# Side-chain substitutions in a helical minibinder against BetI

The starting design was a 94-residue, three-helix minibinder against BetI, an HTH-type transcriptional regulator from Paraburkholderia xenovorans. Every structure and outcome here was computed rather than measured, so real binding may differ.

Target sequence: MPKLGMREIRRAQLIDATLLTIDQTGLAGTTLASVAQRASISTGIVSHYFGDKDGLLEATMRHVLRDLWQATSRRRRAARADPRSKLRAVVAANFDAEQTSGPVMKTWLAFWSESMHKPQLRRLQHVNTRRLYSNLCADFSKALPRAAARRAASGLAALIDGLWLRGALSGEPFDTKAALRTANDYIDLVLASRE

Starting binder sequence: NEEEEAILEAQLAELFAMLNDIFTDLLDADENPDPEAVLRVLYRKLRKFRRAIKKAGRRAERIGNASGVVNAGYYMDDYEDLEALVEEDRRLNQ

The two are predicted to dock like this:
């Protein structure tokens, strides 16, 4: 296996520093200089790798999305073959500890806000939204006719995002078990209505 | 007959993997310094995906697996949406 180069090591360090900086000061308080200081890397190097604050947020979100997608794939691959088990695995990945940590949750909220105005961030949001819908629809369509599968996938995607958002904004530690129960009940109800 | 059902199940599992591999390439497309190489790989994977969908669909029809037919039909819809997304991204970069 080839060793990670200095560029990849520095990039990972800067992404971690960005998550922690957003956690402490919000996006508005985050600057290339503050991230550089936290990472013990010069501001010039940060600017070289990411350009500006938008580029840094973009790189950070791409890392978060990649981790989510990899966790989703691992959980779904390990799940039983039936659609219900596969759907529950996708749901579980979205509520993994990594996705409900303070730094990641605050970074997601900053990303959603910025994506409304920034084309490169909007593109990442669109790709992520399409992937979630496509993954859910692929599993629902094993058990439901086409129109019902599309409606079920749209509903579950919205429910996942809503449960996550309400938990993130609650001021309390995220209640993963309650979120999973609610989403899994939705899956069960939708699949049972087919029968 | 049971062997045919197992082959279909494996084919449908592979379609899901292929779908998510394409999404991973789309996520990373902006980072690659050679956008023409990225697009070449994306179109190759889309063509392979489309062929695999048709193969699974034909098997599902041949063995009378109705849920497999519906599932393959959905993957074809998803392929068409992905192809359109990749093509739009290509035109905007021209």
């Amino acid at each position: 296996m080839p060793k990670l180069g200095m560029r990849e090591i520095r990039r990972a360090q800067l992404i971690d520093a960005t998550l922690l900086t957003i956690d402490q000061t919000g996006l508005a308080g985050t600057t290339l200089a503050s991230v550089a200081q936290r990472a013990s890397i010069s501001t010039g190097i940060v600017s070289h790798y990411f350009g500006d604050k938008d580029g840094l947020l973009e790189a950070t979100m791409r890392h978060v999305l990649r981790d989510l997608w990899q966790a989703t794939s691992r959980r779904r691959r390990a799940a039983r073959a039936d659609p219900r088990s596969k759907l529950r695995a996708v749901v579980a990945a979205n509520f993994d500890a990594e996705q409900t940590s303070g730094p990641v949750m605050k970074t997601w909220l900053a990303f959603w806000s910025e994506s409304m105005h920034k084309p490169q961030l909007r593109r990442l949001q669109h790709v992520n939204t399409r992937r979630l819908y496509s993954n859910l629809c692929a599993d629902f369509s094993k058990a439901l006719p086409r129109a019902a599968a599309r409606r079920a996938a749209s509903g579950l995607a919205a429910l996942i995002d809503g449960l996550w958002l309400r938990g993130a904004l609650s001021g309390e530690p995220f209640d993963t078990k309650a979120a999973l129960r609610t989403a899994n009940d939705y899956i069960d109800l939708v699949l049972a209505s087919r029968e | 007959n049971e062997e045919e059902e197992a082959i279909l199940e494996a084919q449908l599992a592979e379609l899901f993997a292929m779908l998510n591999d394409i999404f991973t390439d789309l996520l990373d497309a902006d980072e690659n310094p050679d956008p023409e190489a990225v697009l070449r790989v994306l179109y190759r994977k889309l063509r392979k995906f489309r062929r695999a969908i048709k193969k699974a669909g034909r098997r599902a029809e041949r063995i009378g697996n109705a849920s497999g037919v519906v599932n393959a039909g959905y993957y074809m819809d998803d392929y068409e949406d992905l192809e359109a997304l990749v093509e739009e991204d290509r035109r905007l970069n021209q």

The binder laid helices 1 and 3 across an arginine-rich face of BetI. On helix 1, Phe16, Phe23 and Leu27 provided packing, while Asp28, Asp30 and Glu31 paired with target arginines. On helix 3, Val70, Asn71, Tyr74 and Tyr75 covered the target stretch from Ser134 to Lys142, followed by a row of acidic residues that met more arginines. Each candidate was built on the best design so far, which I call the template.

## Asp28→Trp

Set against the template, the Asp28→Trp variant was predicted to bind less well. The aspartate on helix 1 had formed a salt bridge with target Arg66, whereas tryptophan lay against Arg62 and Arg66. A bulky ring with no polar link to the arginine was probably a poor match for this charged patch. Asp28 stayed.

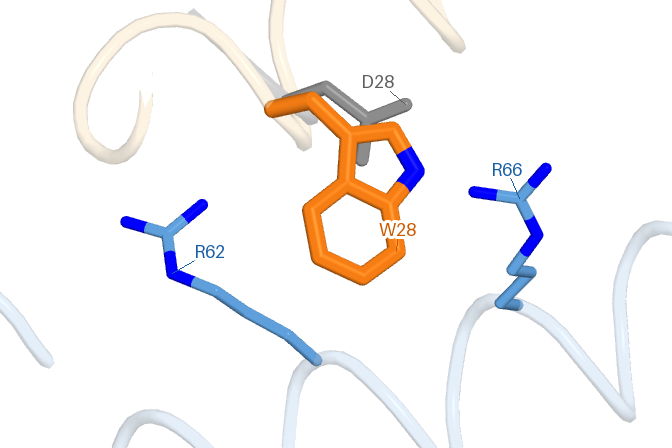
Asp28→Trp beside target Arg62 and Arg66, with the old side chain in gray, the new one in orange and target residues in blue. Only one of the repeated predictions is pictured each time, with dashes for its possible hydrogen bonds; the text goes by what most predictions agree on, which may be fewer bonds.

## Leu27→Gln + Ser67→Gln + Asn71→Leu + Tyr74→Leu

Honestly, the Leu27→Gln + Ser67→Gln + Asn71→Leu + Tyr74→Leu mutant looked like a big step backward in the prediction. Leu27 had nestled among target Arg62, Leu65, Arg66 and Trp69. On helix 3, Ser67 had only grazed the target, but Asn71 and Tyr74 had supplied both hydrogen bonds and packing.

The candidate could not be placed reliably, so its new contacts were unknown. Disturbing both binding helices at once may have been too much, and it was dropped.

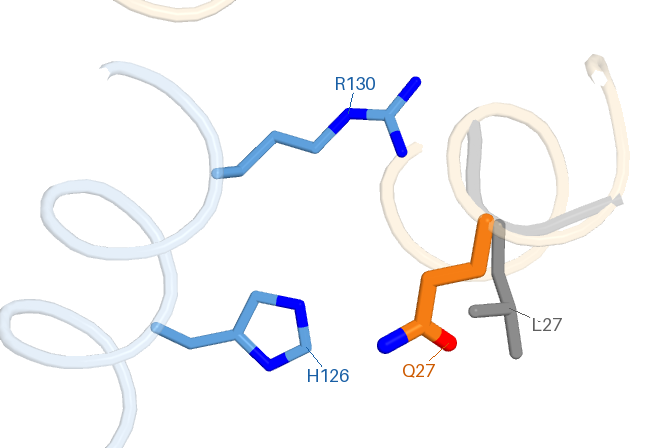
Leu27→Gln, with the old binder overlaid on the new pose and target His126 and Arg130 drawn.

## Leu27→Ile + Glu31→Asp + Ala52→Gln + Asp78→Ser

With Leu27→Ile + Glu31→Asp + Ala52→Gln + Asp78→Ser swapped in, the binder ended up with about the template's predicted affinity. Ile27 stayed against target Trp69 and shifted toward Leu124 and Val127, while Asp31 kept the salt bridges to Arg11 and Arg62 and added Arg66. Ser78 gave up the links to target Arg130 and Ser134, and position 52 on helix 2 remained off the interface. Gains and losses may have cancelled, and the template was unchanged.

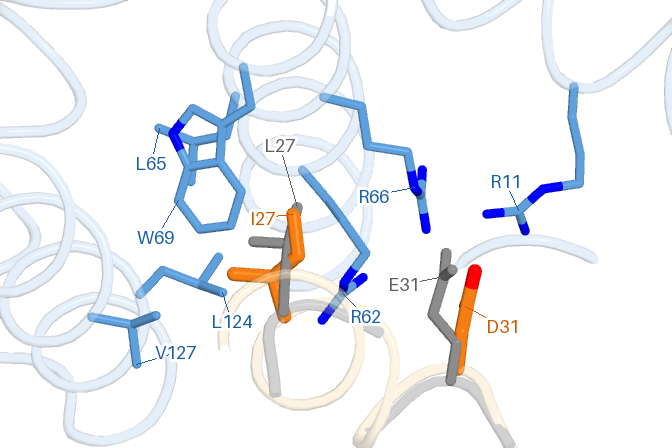
Leu27→Ile and Glu31→Asp among target Arg11, Arg62, Leu65, Arg66, Trp69, Leu124 and Val127.

## Asp28→His + Asp89→Glu

When Asp28→His + Asp89→Glu was applied, binding was expected to weaken sharply. His28 replaced the salt bridge to target Arg66 with a hydrogen bond and packing, while Glu89 on helix 3 kept its bridge to Arg123. Binder Leu19, Phe23 and Leu27 all lost some packing, which suggested that the ring had unsettled helix 1. The substitutions were not tested separately, and neither was kept.

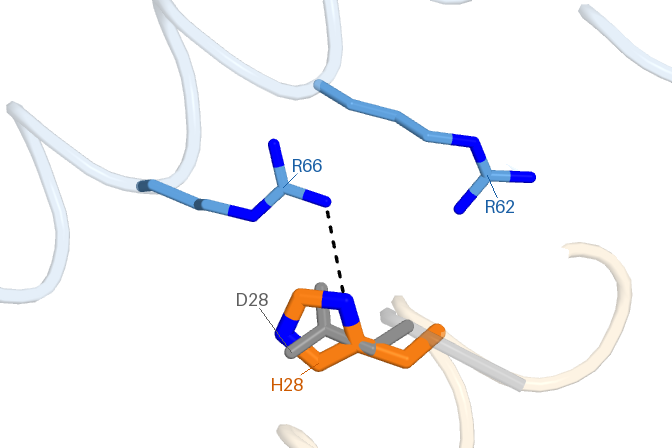
Asp28→His beside target Arg62 and Arg66.

## Asp30→Pro

Compared with the template, the Asp30→Pro variant came out superior in computed binding. Late in helix 1, Asp30 had bridged to target Arg62 and Arg123, but it also sat near the negatively charged Glu58. Proline simply rested against Arg123. Relief from that repulsion, perhaps helped by a stiffer backbone, seemed to outweigh the lost salt bridges. This became the template.

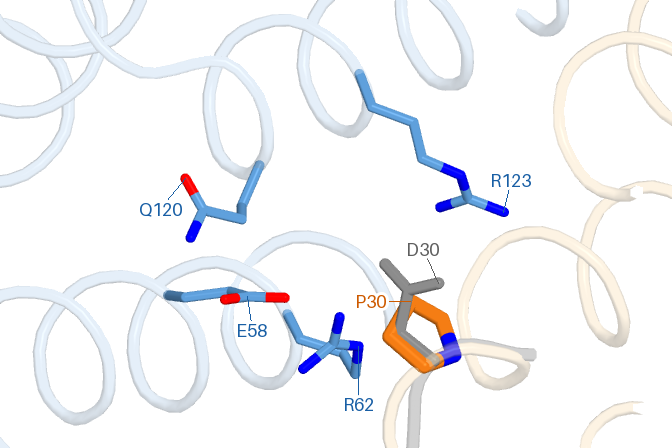
Asp30→Pro with target Glu58, Arg62, Gln120 and Arg123.

## Phe23→Ala + Asn71→Arg + Tyr74→Ile + Asp78→Ala

The Phe23→Ala + Asn71→Arg + Tyr74→Ile + Asp78→Ala mutant frankly looked like a major setback for modelled binding. Phe23 had spanned target Arg130, Arg131 and Ser134, whereas alanine reached only Arg131. Arg71 lost the asparagine's hydrogen bonds and brought a positive charge near target Lys142. Ile74 shifted toward target Ser141 and Arg146, and Ala78 lost the polar links to Arg130 and Ser134.

Stripping a large ring from the middle of the interface was a plausible cause, though not an isolated one. The set was discarded.

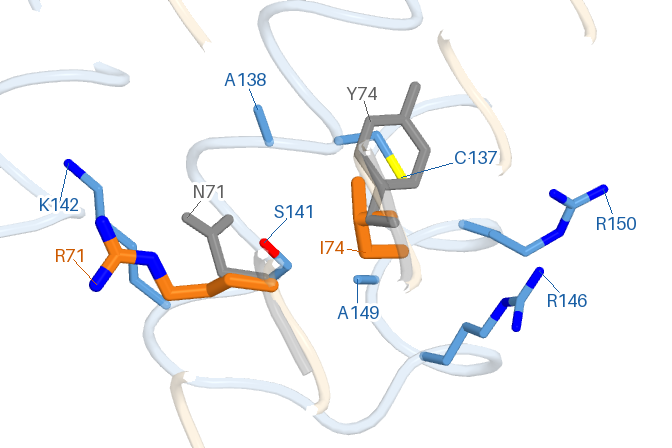
Tyr74→Ile and Asn71→Arg with target Cys137, Ala138, Ser141, Lys142, Arg146, Ala149 and Arg150.

## Ser67→Arg

Swapping in Ser67→Arg left the design binding much like the template in the prediction. Where serine had hardly reached the target, arginine lay against Lys142 and Ala143 and hydrogen-bonded to the Lys142 backbone. It also approached the like charge of target Arg194, and binder Asn71 lost some contacts, which may have offset the gain. It was not adopted.

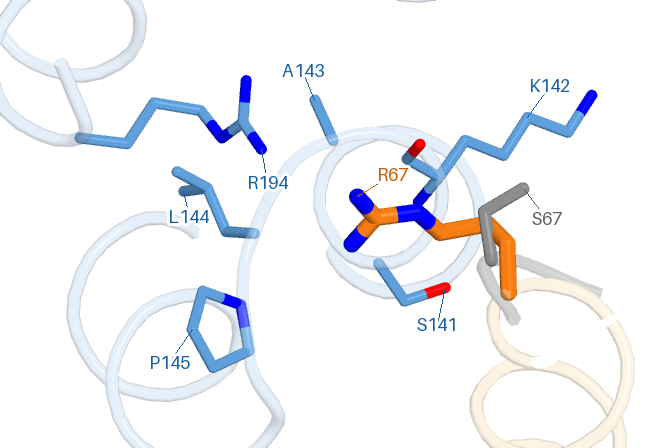
Ser67→Arg beside target Ser141 through Pro145 and Arg194.

## Val41→Arg + Tyr74→Ile

With Val41→Arg + Tyr74→Ile applied, the hold on the target was predicted to strengthen. Tyr74 had covered target Ser134, Cys137 and Ala138. Isoleucine instead met Cys137, Ser141 and Arg150, and binder Val70 gained packing against target Pro145 and Arg146.

A compact branched side chain may have let helix 3 settle better. Position 41 on helix 2 made no lasting target contact as either residue, but an indirect contribution could not be excluded. Both substitutions entered the template.

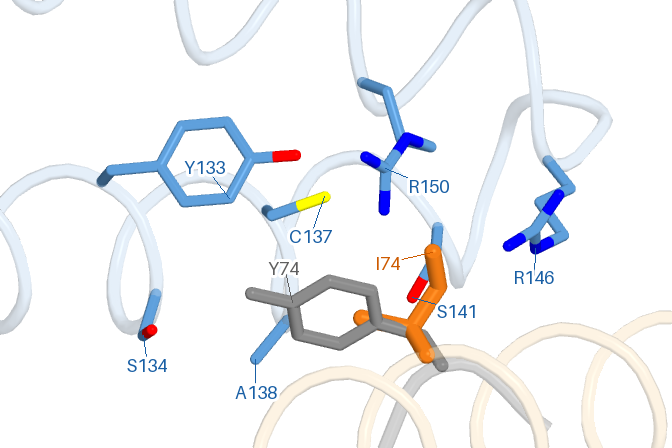
Tyr74→Ile with target Tyr133, Ser134, Cys137, Ala138, Ser141, Arg146 and Arg150.

## Leu19→Met + Ser67→Arg + Asn71→Arg + Asp89→Tyr

Set beside the template, the Leu19→Met + Ser67→Arg + Asn71→Arg + Asp89→Tyr variant was slightly superior in predicted binding. Met19 on helix 1 extended the packing from target Ser134 to Asn135, and Arg67 reached the backbone of target loop residue Leu144 with a hydrogen bond. Arg71 gave up hydrogen bonds and lay against target Ser141 and Lys142, despite the lysine's like charge. Tyr89 traded a salt bridge with target Arg123 for packing against it.

Broader surface contact may have explained the small gain, and all four were carried forward.

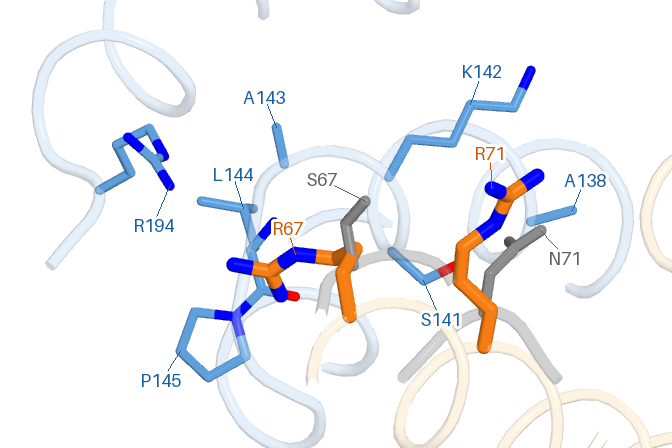
Ser67→Arg and Asn71→Arg with target Ala138, Ser141 through Pro145, and Arg194.

## Ala17→Arg + Leu27→Ile + Val70→Thr + Asp78→Ala

Honestly, the Ala17→Arg + Leu27→Ile + Val70→Thr + Asp78→Ala mutant looked like a wash as modelled. Position 17 stayed off the interface, Ile27 exchanged target Arg66 for Val127, and Thr70 added Pro145 to its contact with Arg146. Ala78 lost the hydrogen bond to target Ser134. Binder Asn20 and Thr24 lost theirs to Arg131, perhaps balanced by new packing against target Trp69. The template stood.

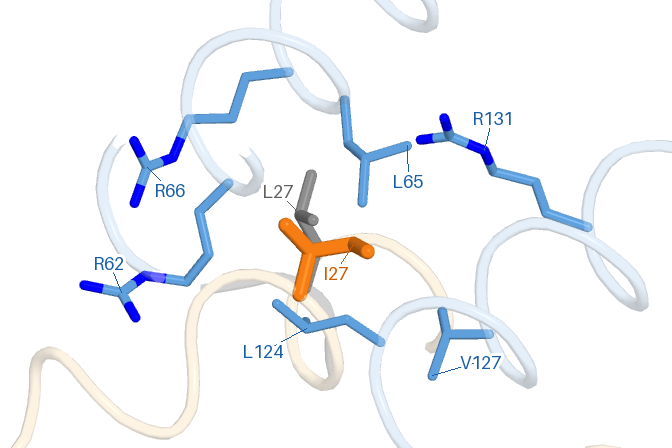
Leu27→Ile among target Arg62, Leu65, Arg66, Leu124, Val127 and Arg131.

## Asp28→Gln + Leu92→Met

After Asp28→Gln + Leu92→Met went in, predicted binding ended up level with the template. Gln28 replaced the salt bridge with hydrogen bonds to target Arg66 and the Arg62 backbone, suggesting that a flexible polar side chain could stand in for the charge. Met92, near the end of helix 3, covered target Pro119, Gln120 and Arg123 just as leucine had. Neither was retained.

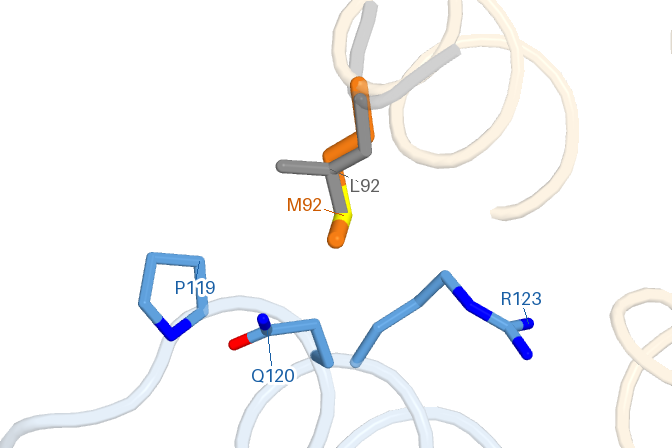
Leu92→Met beside target Pro119, Gln120 and Arg123.

## Phe16→Ser

When Phe16→Ser was applied, binding was expected to persist about unchanged. The ring had rested against target Arg76, Asn135 and Ala138, and serine kept almost none of that contact. Binder Phe23 and Leu27 picked up target Trp69, which may have compensated, although hydrogen bonds to Arg131 were also lost. Phe16 stayed in the template.

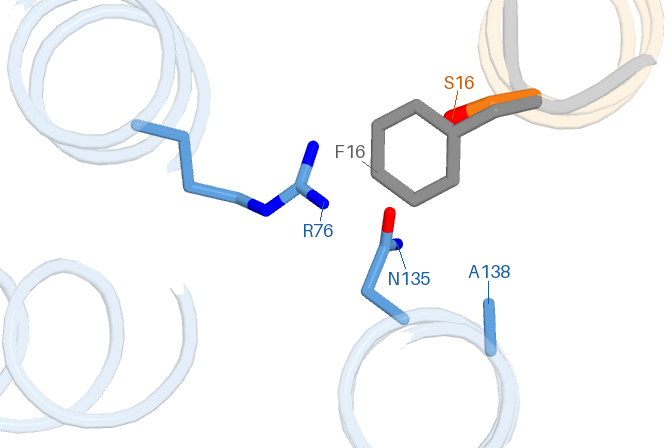
Phe16→Ser with target Arg76, Asn135 and Ala138.

## Leu12→Phe

Against the template, the Leu12→Phe variant was indistinguishable in computed binding. Neither side chain at this helix 1 position engaged the target consistently, so the larger ring presumably had nothing to add. Leucine was kept.

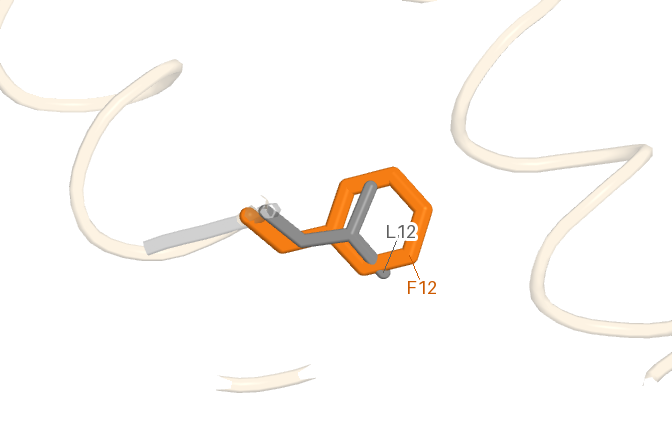
Leu12→Phe, with no target residue near enough to draw.

## Phe23→Tyr

The Phe23→Tyr mutant looked like a draw in the prediction. Tyrosine preserved the packing against target Arg130, Arg131 and Ser134 and added hydrogen bonds to Ser134 and the Arg130 backbone. Those bonds may only have repaid the cost of taking the hydroxyl out of water. The template kept phenylalanine.

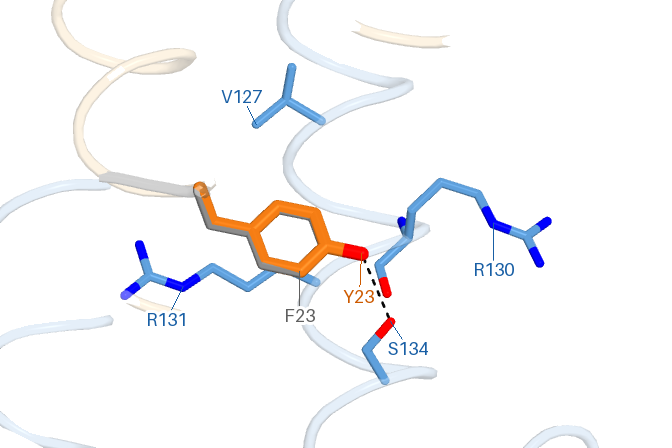
Phe23→Tyr with target Val127, Arg130, Arg131 and Ser134.

## Asn1→Gly + Glu61→Arg + Asp77→Asn + Asp78→Ala

Swapping in Asn1→Gly + Glu61→Arg + Asp77→Asn + Asp78→Ala left predicted affinity about where it was. Binder positions 1 and 61, at the N-terminus and on helix 2, had no stable target contact before or after. Asn77 held target Arg146 and Arg150 through hydrogen bonds in place of salt bridges, apparently an adequate exchange, while Ala78 lost its bond to Ser134. None was carried forward.

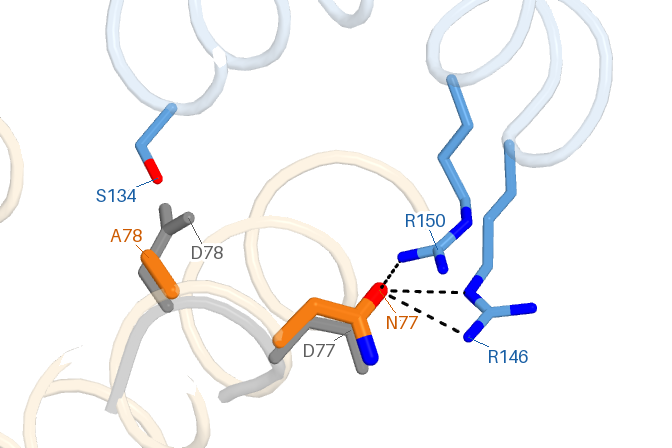
Asp77→Asn and Asp78→Ala with target Ser134, Arg146 and Arg150.

## Arg67→Ser

With Arg67→Ser applied, modelled binding held steady. Serine gave up the packing against target Lys142 and Leu144 and the hydrogen bond to the Leu144 backbone. Together with the neutral Ser67→Arg candidate, this suggested that Arg67 had contributed little to the group it arrived with. The template was left as it was.

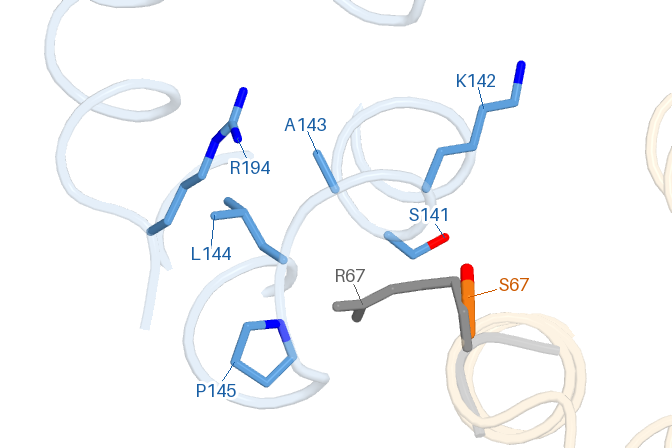
Arg67→Ser beside target Ser141 through Pro145 and Arg194.

## The resulting design and what BetI wants from a binder

The best design carried Leu19→Met + Asp30→Pro + Val41→Arg + Ser67→Arg + Asn71→Arg + Tyr74→Ile + Asp89→Tyr. It was predicted to bind far better than the start, with a confidently modelled interface.

Final binder sequence: NEEEEAILEAQLAELFAMMNDIFTDLLDAPENPDPEAVLRRLYRKLRKFRRAIKKAGRRAERIGNARGVVRAGIYMDDYEDLEALVEEYRRLNQ

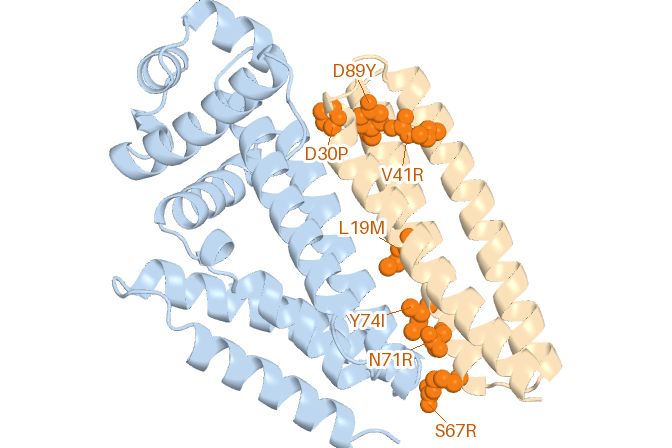
The final complex, with the target in pale blue, the binder in pale orange and side chains that differ from the start as orange spheres.

The predictions favored a binder that both packed against BetI's arginines and offered them polar partners. On helix 1, that meant an aromatic ring at 23, leucine or isoleucine at 27, aspartate or glutamine at 28, and an acid at 31. The clearest single preference was proline at 30, replacing an acid near target Glu58.

On helix 3, they favored isoleucine at 74, with the caveat that its gain came alongside Arg41. Aspartate or asparagine suited 77, Asp81 paired with target Arg130, and Leu85, Tyr89 and Leu92 supplied packing. Binder positions 16, 67 and 78 appeared forgiving.

The predictions argued against a bulky ring at 28. Less firmly, because those substitutions came in groups, they also argued against shrinking Phe23 to alanine, or making position 27 polar while removing the hydrogen bonds at 71 and 74.